Designing a minibinder for a Legionella protein

The target is an Xcc1710-like domain-containing protein from Legionella.

Target sequence: MQINLEAHDPYAVEAYSDTAIQINATLYTQSLVVSTHELISEWPVRRIEELSDNTLASLLKHQPEIILIGHGVTGQFAPPAIYQQLTAQRMALECMSIGAACRTYNVLLSEGRRVVLGIIL

Starting binder sequence: GKSFSEEFAEKLREGGIDGAIEVMKEYGMFDPEERRERFIANQVTTVAALLKALVEDIDPEEILEEVEKYLEERYPEFAEEARKRVKAIFQ

Backbone model:
Amino acid sequence: MQINLEAHDPYAVEAYSDTAIQINATLYTQSLVVSTHELISEWPVRRIEELSDNTLASLLKHQPEIILIGHGVTGQFAPPAIYQQLTAQRMALECMSIGAACRTYNVLLSEGRRVVLGIIL
Amino acid sequence: GKSFSEEFAEKLREGGIDGAIEVMKEYGMFDPEERRERFIANQVTTVAALLKALVEDIDPEEILEEVEKYLEERYPEFAEEARKRVKAIFQ
């Protein structure tokens, strides 16, 4: 478990590992979506290849500038159609390791940007 | 102090994509040792996404050219797919 003691925002990631994410003193062990607007604690995505219109809705709900997805499977990308769809809506999608996604999300939150974080556990 | 966005834009101008990646590493945004080639290709697409999101005065054509050159030189195995995503980000 990596602990980020610099996190001051209740929506920031306080700690993370390959199996768990801590936000606002609560530990989550299932895939989730978080932003300054809400936390969805049971996001039905187990692999990034499974992203679809239904599961994207949670990420798009509050019209983010950037979408960050943290997952543990090296070398996988979201389906090409998902990238095309989000680009047409002028949204950036980036897929990275869980740790990188959490840290990037925290920085963008501190900048006041409209960012959403999806974590696939 | 200087914000991430300010430092990111400054280092991009000083050192191009490598400079932008340096700032991201300072902020802990990457695990550069893990699955090196594929994560590095993802880092370049992340730089493009962050540039579009964070930097207001950027010339999209100039940045797209710089990113395409970087991908061709460093990550030829992943360059085609990453290039498509980068171009789409700036359209």
């Amino acid at each position: 478990m990596q602990i980020n003691l610099e996190a001051h925002d209740p929506y920031a990631v306080e700690a993370y590992s390959d199996t768990a994410i801590q936000i606002n003193a609560t530990l989550y062990t299932q895939s989730l979506v978080v932003s300054t607007h809400e936390l969805i604690s049971e996001w039905p995505v187990r692999r990034i290849e499974e992203l679809s219109d239904n599961t994207l809705a949670s990420l798009l709900k509050h019209q983010p500038e950037i979408i960050l997805i943290g997952h543990g499977v090296t070398g996988q990308f979201a389906p090409p159609a998902i990238y095309q769809q989000l680009t047409a809506q002028r949204m950036a999608l980036e897929c990275m390791s869980i740790g990188a996604a959490c840290r990037t999300y925290n920085v963008l939150l501190s900048e006041g940007r409209r960012v959403v974080l999806g974590i696939i556990l | 102090g200087k914000s991430f966005s300010e430092e990111f834009a400054e280092k991009l101008r000083e050192g191009g994509i490598d400079g932008a990646i340096e700032v991201m590493k300072e902020y802990g945004m990457f695990d550069p040792e893990e699955r090196r080639e594929r994560f590095i290709a993802n880092q370049v697409t992340t730089v493009a996404a962050l540039l579009k999101a964070l930097v207001e005065d950027i010339d999209p054509e100039e940045i797209l050219e710089e990113v395409e050159k970087y991908l061709e030189e460093r990550y030829p195995e992943f360059a085609e797919e990453a290039r498509k995503r980068v171009k789409a980000i700036f359209q």

Every structure here, and every verdict on whether an edit helps, harms or leaves binding unchanged, is computed rather than measured.

Step 1. What happens when Ala49→Gly and Ala53→Lys are made in the binder's third helix?

Prediction: The variant comes out behind, and the starting design remains the baseline, the design that each step edits and is compared with. Neither version can be placed reliably on the target, so contacts cannot explain the difference.

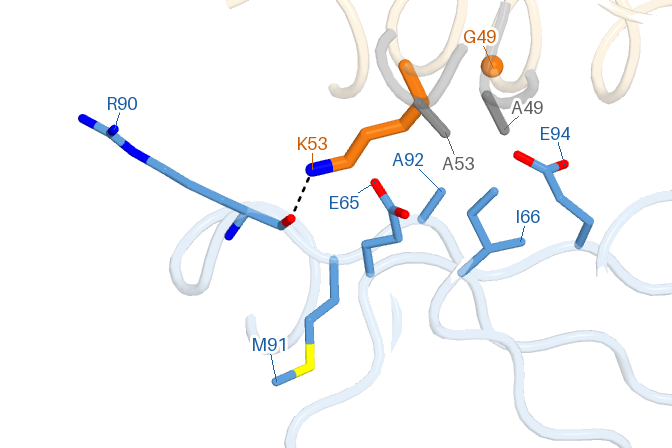
Binder edits Ala49→Gly and Ala53→Lys, with old side chains in gray, new ones in orange, and target residues including Ile66, Ala92 and Glu94 in blue. Each close-up shows one of several predicted models, with close polar atoms joined by dashes; the description keeps to bonds found in a majority of the models.

Step 2. What if Ala49→Gly is paired with Phe39→Asn, also in helix 3?

Prediction: The modelled interface improves greatly, and both edits enter the baseline. The binder now has a defined position, with Asn39 hydrogen-bonding to the backbone of target Gly75 and Gly49 grazing target Ala92 and Glu94. An amide can pair with a loop's backbone as a phenyl ring cannot, which may explain the gain, though Asn39 is not tested apart from Gly49.

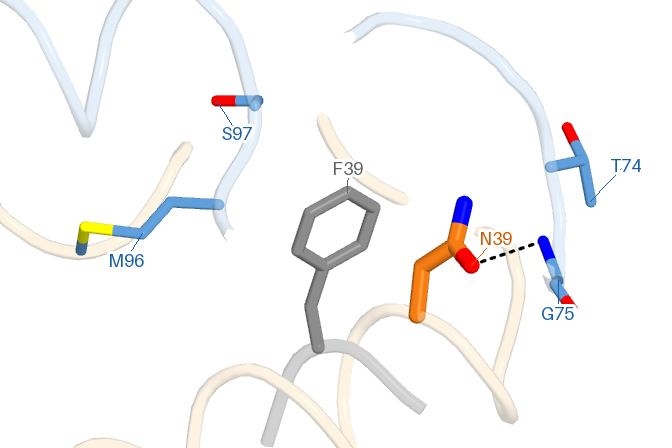
Binder edit Phe39→Asn beside target Thr74, Gly75, Met96 and Ser97.

Step 3. How does the binder fare with Tyr27→Ser in helix 2 and Ala88→Tyr in helix 5?

Prediction: It falls far behind and no longer has a dependable placement. In the baseline, Tyr27 rests against target Val107, while Ala88 just reaches target Thr87. Serine probably gives up useful nonpolar contact, and tyrosine may be too bulky at position 88, but either edit could be responsible.

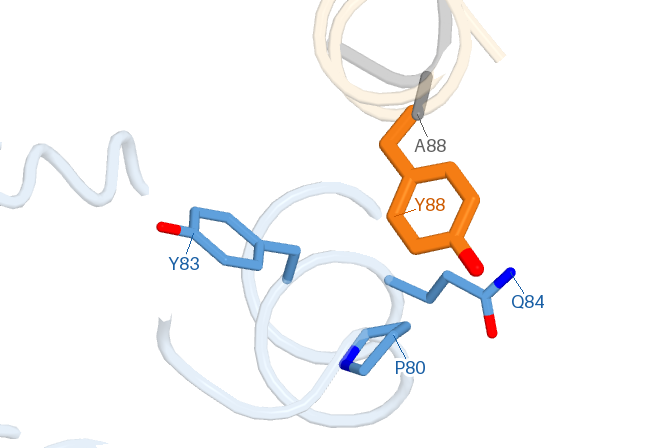
Binder edit Ala88→Tyr, overlaid on the earlier design's pose, near target Pro80, Tyr83 and Gln84.

Step 4. What do Arg38→Tyr and Asn39→Leu, neighbours in helix 3, do to the design?

Prediction: The modelled interface deteriorates sharply, so neither is kept. Arg38 only brushes target Gly75 and Phe77, whereas Tyr38 lies against target Thr74, to which binder Arg36 loses its hydrogen bond. Leu39 makes no lasting contact. Leucine is close to asparagine in size but has no polar group, so the missing bond to the target's Gly75 backbone is a plausible cost.

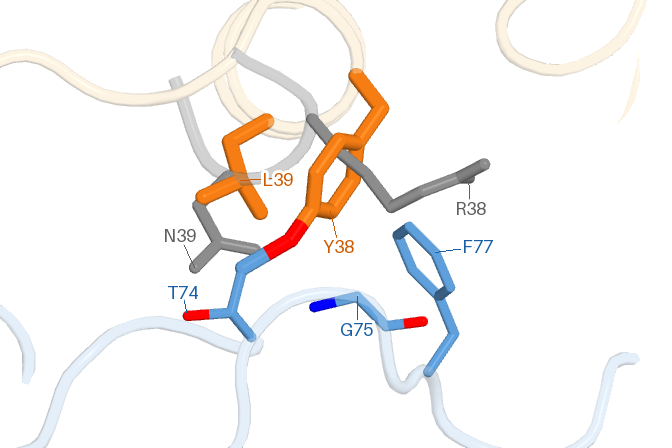
Binder edits Arg38→Tyr and Asn39→Leu with target Thr74, Gly75 and Phe77.

Step 5. Suppose helix 3 takes Asn39→Tyr and Thr46→Asn: what follows?

Prediction: This pair finishes far behind the baseline. Tyr39 hydrogen-bonds to the target backbone at Ser97 instead of Gly75. Asn46 still touches target Glu94 but lacks threonine's hydrogen bond to it. Both new side chains can form hydrogen bonds, which suggests that reach and geometry matter as well as polarity.

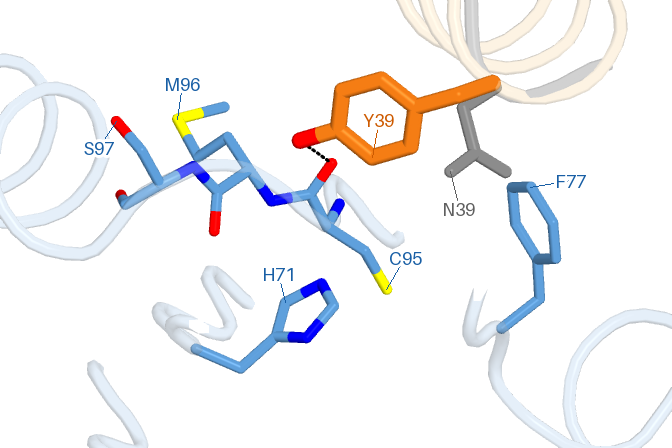
Binder edit Asn39→Tyr, with the old binder overlaid on the new pose, near target Phe77, Cys95 and Ser97.

Step 6. What is the effect of Gly49→Phe and Ala53→Tyr, a turn apart in helix 3?

Prediction: There is a large deterioration, and the baseline stands. Phe49 presses on target Ile66, Ala92 and Glu94, where glycine makes little contact. Tyr53 keeps alanine's contact with target Ile66 and adds a backbone hydrogen bond to target Arg113. However, the binder shifts, and its Phe4, Tyr27 and Arg36 lose interactions with target Glu111, Val107 and Thr74, respectively. The rings seem to gain local contact by displacing the rest of the interface.

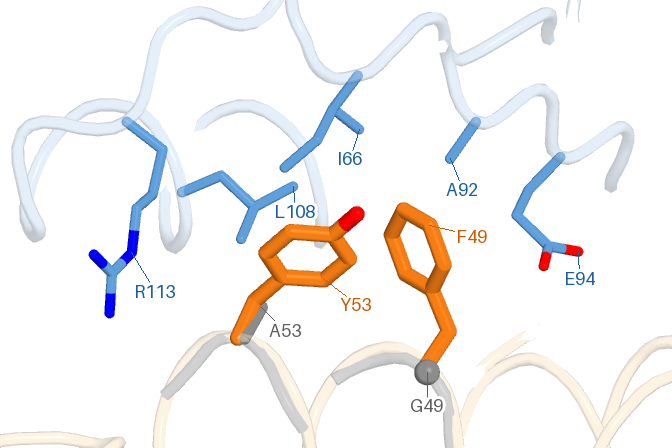
Binder edits Gly49→Phe and Ala53→Tyr, with the old binder overlaid on the new pose, near target Ile66, Ala92, Glu94 and Arg113.

Step 7. How do Arg85→Phe, Ala88→Leu and Ile89→Val, all in helix 5, change the picture?

Prediction: The design comes out far ahead, and all three are carried forward. Phe85 lies against target Phe77, as arginine does before the edit. Ala88 and Ile89 merely skim target Thr87, but Leu88 settles on target Pro80 and Gln84, and Val89 on target Tyr83. Aromatic rings and proline offer a largely nonpolar surface, which the new side chains probably cover better. The credit belongs to the set.

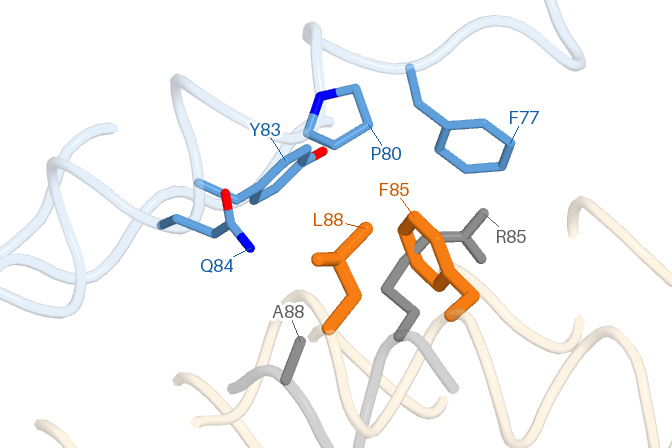
Binder edits Arg85→Phe and Ala88→Leu with target Phe77, Pro80, Tyr83 and Gln84.

Step 8. What comes of Ser3→Thr, in the binder's opening loop, together with Ala53→Lys in helix 3?

Prediction: The modelled interface deteriorates greatly, and both are dropped. Thr3 meets target Glu111 more fully than serine. Lys53 extends beyond target Ile66 to Glu65 and Ala92 and hydrogen-bonds to the target's Arg90 backbone. Yet binder Arg36 and Asn42 lose hydrogen bonds to target Thr74 and Cys95, and binder Arg38 leaves target Phe77. These distant losses may outweigh the gains.

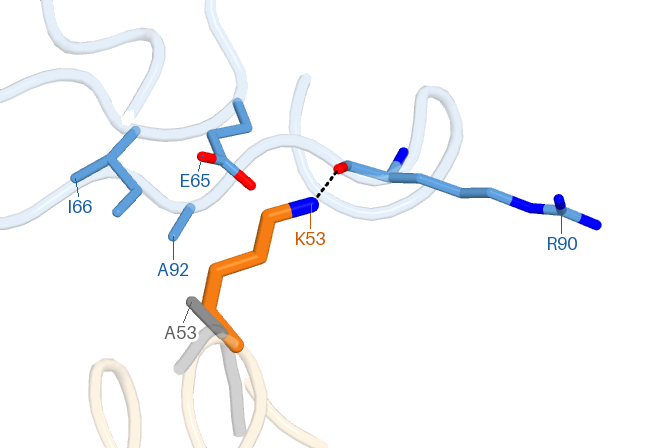
Binder edit Ala53→Lys among target Glu65, Ile66, Arg90 and Ala92.

Step 9. Where do Ala41→Pro in helix 3 and Val89→Ile in helix 5 leave the design?

Prediction: It comes out ahead and becomes the baseline. Pro41 sits against target Phe77, where alanine has no stable contact, while Ile89 touches target Tyr83 more lightly than valine. Binder Asp31 gains a hydrogen bond to target Ser97 and a salt bridge with target Arg103, and binder Asn39 now rests on target Gly75. Proline often pairs well with aromatic rings, though its effect is not isolated. The Arg36, Arg38 and Asn42 interactions lost in step 8 vanish here too, so those losses alone cannot explain that result.

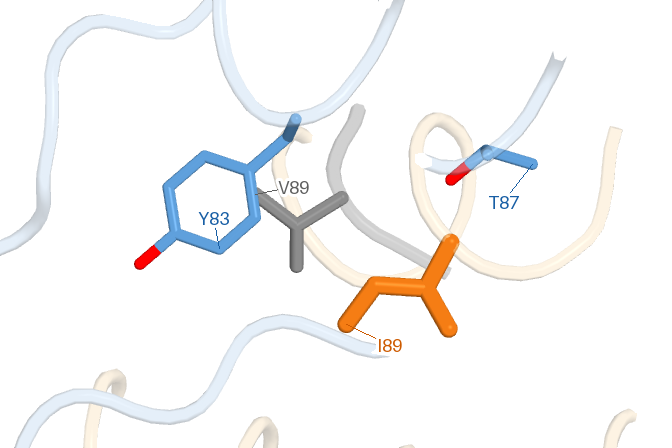
Binder edit Val89→Ile beside target Tyr83 and Thr87.

Step 10. How do Ser3→Thr and Ala53→Lys behave on this baseline?

Prediction: They land far behind again. Thr3 contacts target Glu111 just as serine now does, and Lys53 adds target Ala92 and the Arg90 backbone to its Ile66 contact. Meanwhile, binder Asn39 stops resting on target Thr74 and Gly75, and binder Pro41 leaves target Phe77. Accommodating lysine at one end of helix 3 may loosen the other.

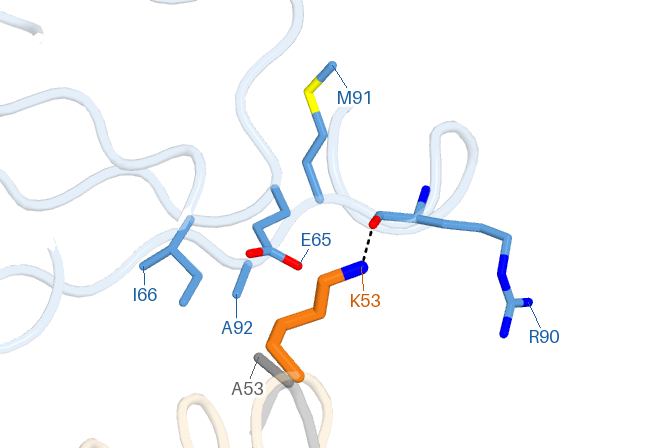
Binder edit Ala53→Lys with target Glu65, Ile66, Arg90, Met91 and Ala92.

Step 11. What about Met24→Arg in helix 2 and Phe30→Ile in the loop after it?

Prediction: The modelled interface deteriorates steeply, so the baseline is retained. Neither original residue contacts the target consistently. Arg24 grazes target Met96 and Thr104, and Ile30 grazes target Ala100, while binder Asn39 and Pro41 lose their packing. The original side chains may support the binder's own fold and so shape the interface indirectly.

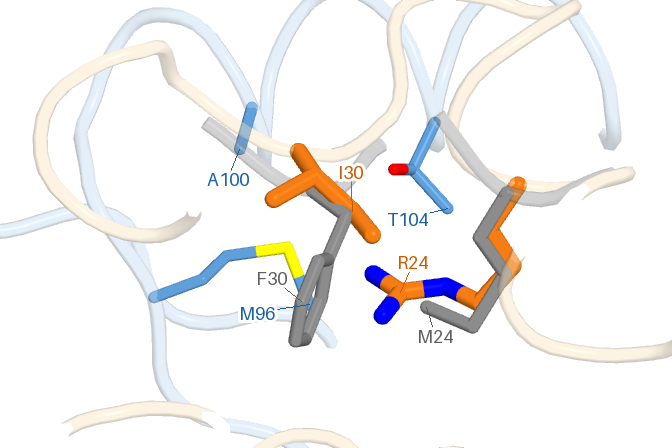
Binder edits Met24→Arg and Phe30→Ile near target Met96, Ala100 and Thr104.

Step 12. What results from combining Glu7→Lys in helix 1 with Ala53→Lys and Ile89→Val?

Prediction: The combination trails the baseline by a wide margin. Position 7 has no regular target partner in either form, and Val89 keeps only a faint touch on target Thr87. Lys53 again reaches the target's Arg90 backbone, while binder Ser3 loses its packing with target Glu111, as does binder Asn39 with target Thr74 and Gly75.

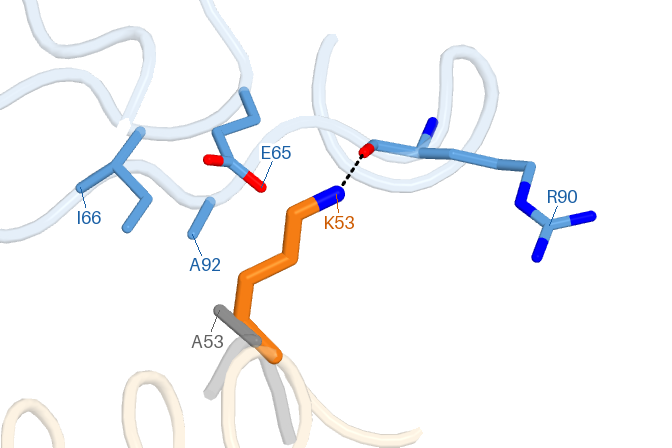
Binder edit Ala53→Lys next to target Glu65, Ile66, Arg90 and Ala92.

Step 13. And if Ala53→Lys is accompanied by Lys87→Glu in helix 5?

Prediction: The variant is far behind and is set aside. Neither side chain at position 87 holds a target contact. Lys53 meets target Ile66, Met91 and Ala92 and bonds to the Arg90 backbone, but binder Ser3 and Asn39 lose the same packing as in step 12. Lys53 is never tested alone, yet its poor showing with different partners makes it the likely cause.

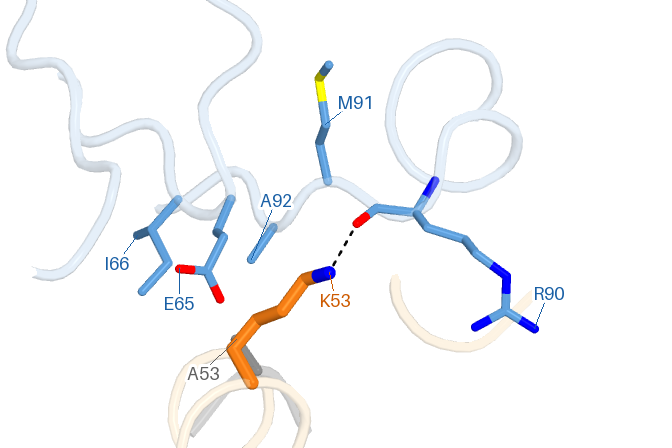
Binder edit Ala53→Lys shown with target Ile66, Arg90, Met91 and Ala92.

Step 14. How does the design respond to Glu66→Ser in helix 4 plus Ile89→Val in helix 5?

Prediction: Its modelled interface deteriorates greatly, and neither edit stays. Binder position 66 has no lasting contact either way. Val89 forms a backbone hydrogen bond to target Thr87, which isoleucine only brushes. Other contacts appear around target Ile66, Leu108 and Arg113, but binder Asn39 and Asn42 lose packing with target Gly75, and binder Pro41 with target Phe77. Valine is also part of the gain in step 7, and the local contacts do not explain this decline.

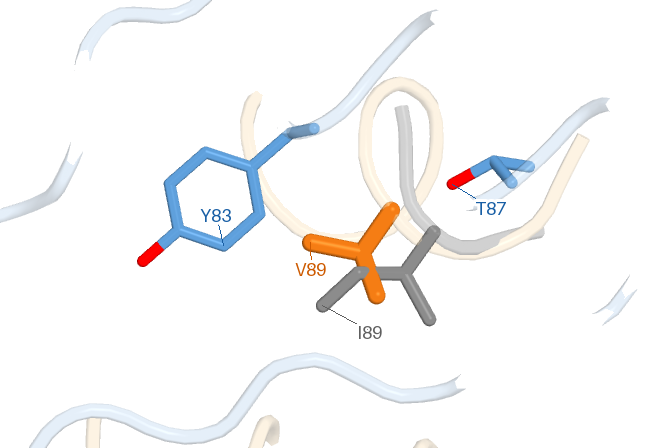
Binder edit Ile89→Val beside target Tyr83 and Thr87.

Step 15. What do the loop edits Ser3→Thr and Phe30→Ile do together?

Prediction: They put the design far behind the baseline. Thr3 preserves the contact with target Glu111, and Ile30, like phenylalanine, has no consistent target partner. Farther away, binder Asn39 loses its packing with target Thr74 and Gly75, and binder Thr45 leaves target Phe77. Contacts at the edited positions do not show why.

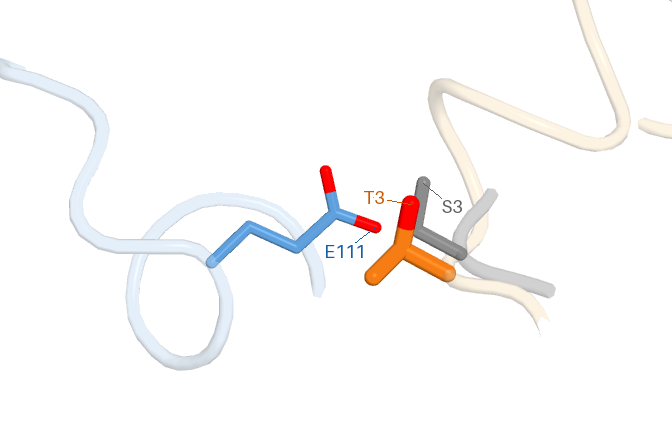
Binder edit Ser3→Thr beside target Glu111.

Step 16. What happens with Glu81→Ile and Leu88→Arg in helix 5?

Prediction: The variant drops far behind, with no reliable placement, and is discarded. In the baseline, Glu81 only skims target Phe77, whereas Leu88 nestles against target Pro80, Tyr83 and Gln84 and makes a backbone hydrogen bond to target Thr87. Putting a charge on that largely nonpolar patch is the likelier problem, though the edits are not separated.

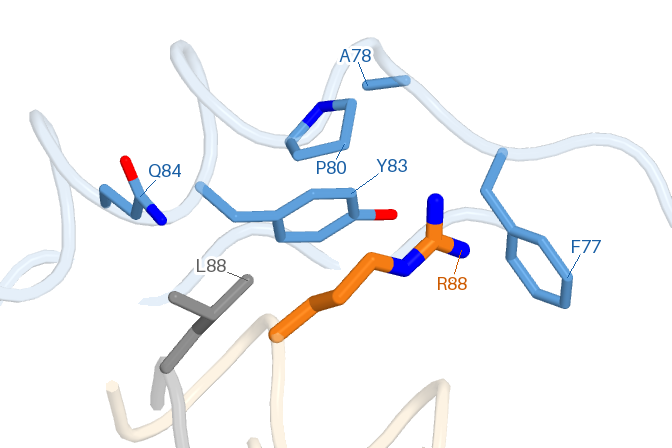
Binder edit Leu88→Arg with target Phe77, Pro80, Tyr83 and Gln84.

Step 17. How do the loop edits Ser3→Arg and Asp31→Tyr fare alongside Leu54→Asp in helix 3?

Prediction: The modelled interface deteriorates severely, leaving the binder's position uncertain, and none is kept. In the baseline, Ser3 touches target Glu111, Asp31 pairs with target Ser97 and Arg103, and Leu54 lies against target Ile66, Leu108 and Arg113. Tyrosine cannot replace the salt bridge, and aspartate is a poor substitute for leucine's hydrocarbon surface. Any of the three edits could contribute.

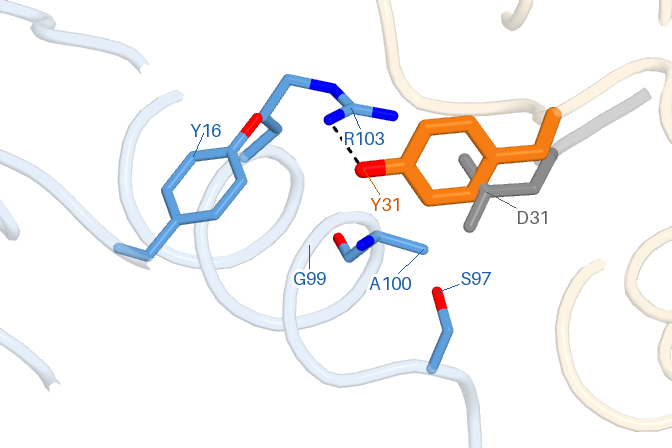
Binder edit Asp31→Tyr near target Ser97, Ala100 and Arg103.

The best design overall is the one from step 9, far ahead of the start in the prediction and with a confidently modelled interface. It carries Phe39→Asn, Ala41→Pro, Ala49→Gly, Arg85→Phe and Ala88→Leu, with position 89 back at its original isoleucine.

Final binder sequence: GKSFSEEFAEKLREGGIDGAIEVMKEYGMFDPEERRERNIPNQVTTVAGLLKALVEDIDPEEILEEVEKYLEERYPEFAEEARKFVKLIFQ

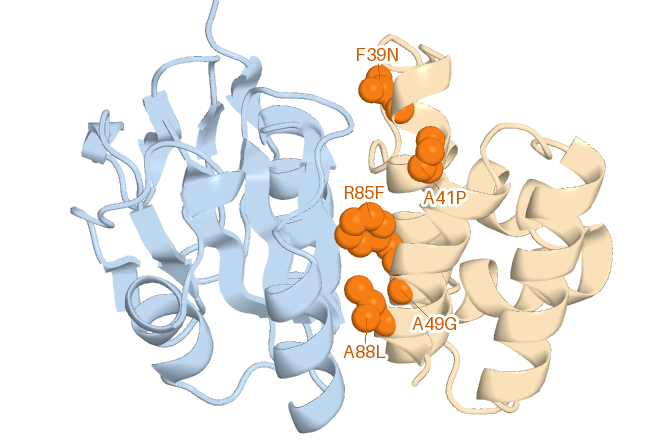
The whole final complex, with the target in pale blue, the binder in pale orange, and side chains that differ from the start as orange spheres.

So what does this target want from a binder? The predictions favor nonpolar cover for target Phe77, Pro80 and Tyr83, supplied by binder Phe85 and Leu88, with Pro41, Asn42 and Thr45 also gathered around target Phe77. They favor compact polar side chains nearby: binder Asn39 at target Thr74 and Gly75, and binder Thr46 hydrogen-bonded to target Glu94. Binder Tyr27 and Met29 cover target Val107, and binder Leu54 covers target Ile66 and Leu108. Acidic binder residues Asp31 and Glu56 meet target Arg103 and Arg113, while binder Ser3, Phe4 and Ser5 hold target Glu111. Because the edits come in groups, and some of these positions are never varied, each preference is an inference.

The predictions also favor keeping binder positions 49 and 53 small. They weigh against lysine at 53, arginine or tyrosine at 88, large or nonpolar side chains at 39, and replacing residues such as Phe30 merely because they lack target contacts. Above all, a new contact has to be judged against the whole interface, since many variants that gain one also loosen around the target's Thr74 to Phe77 loop and come out behind.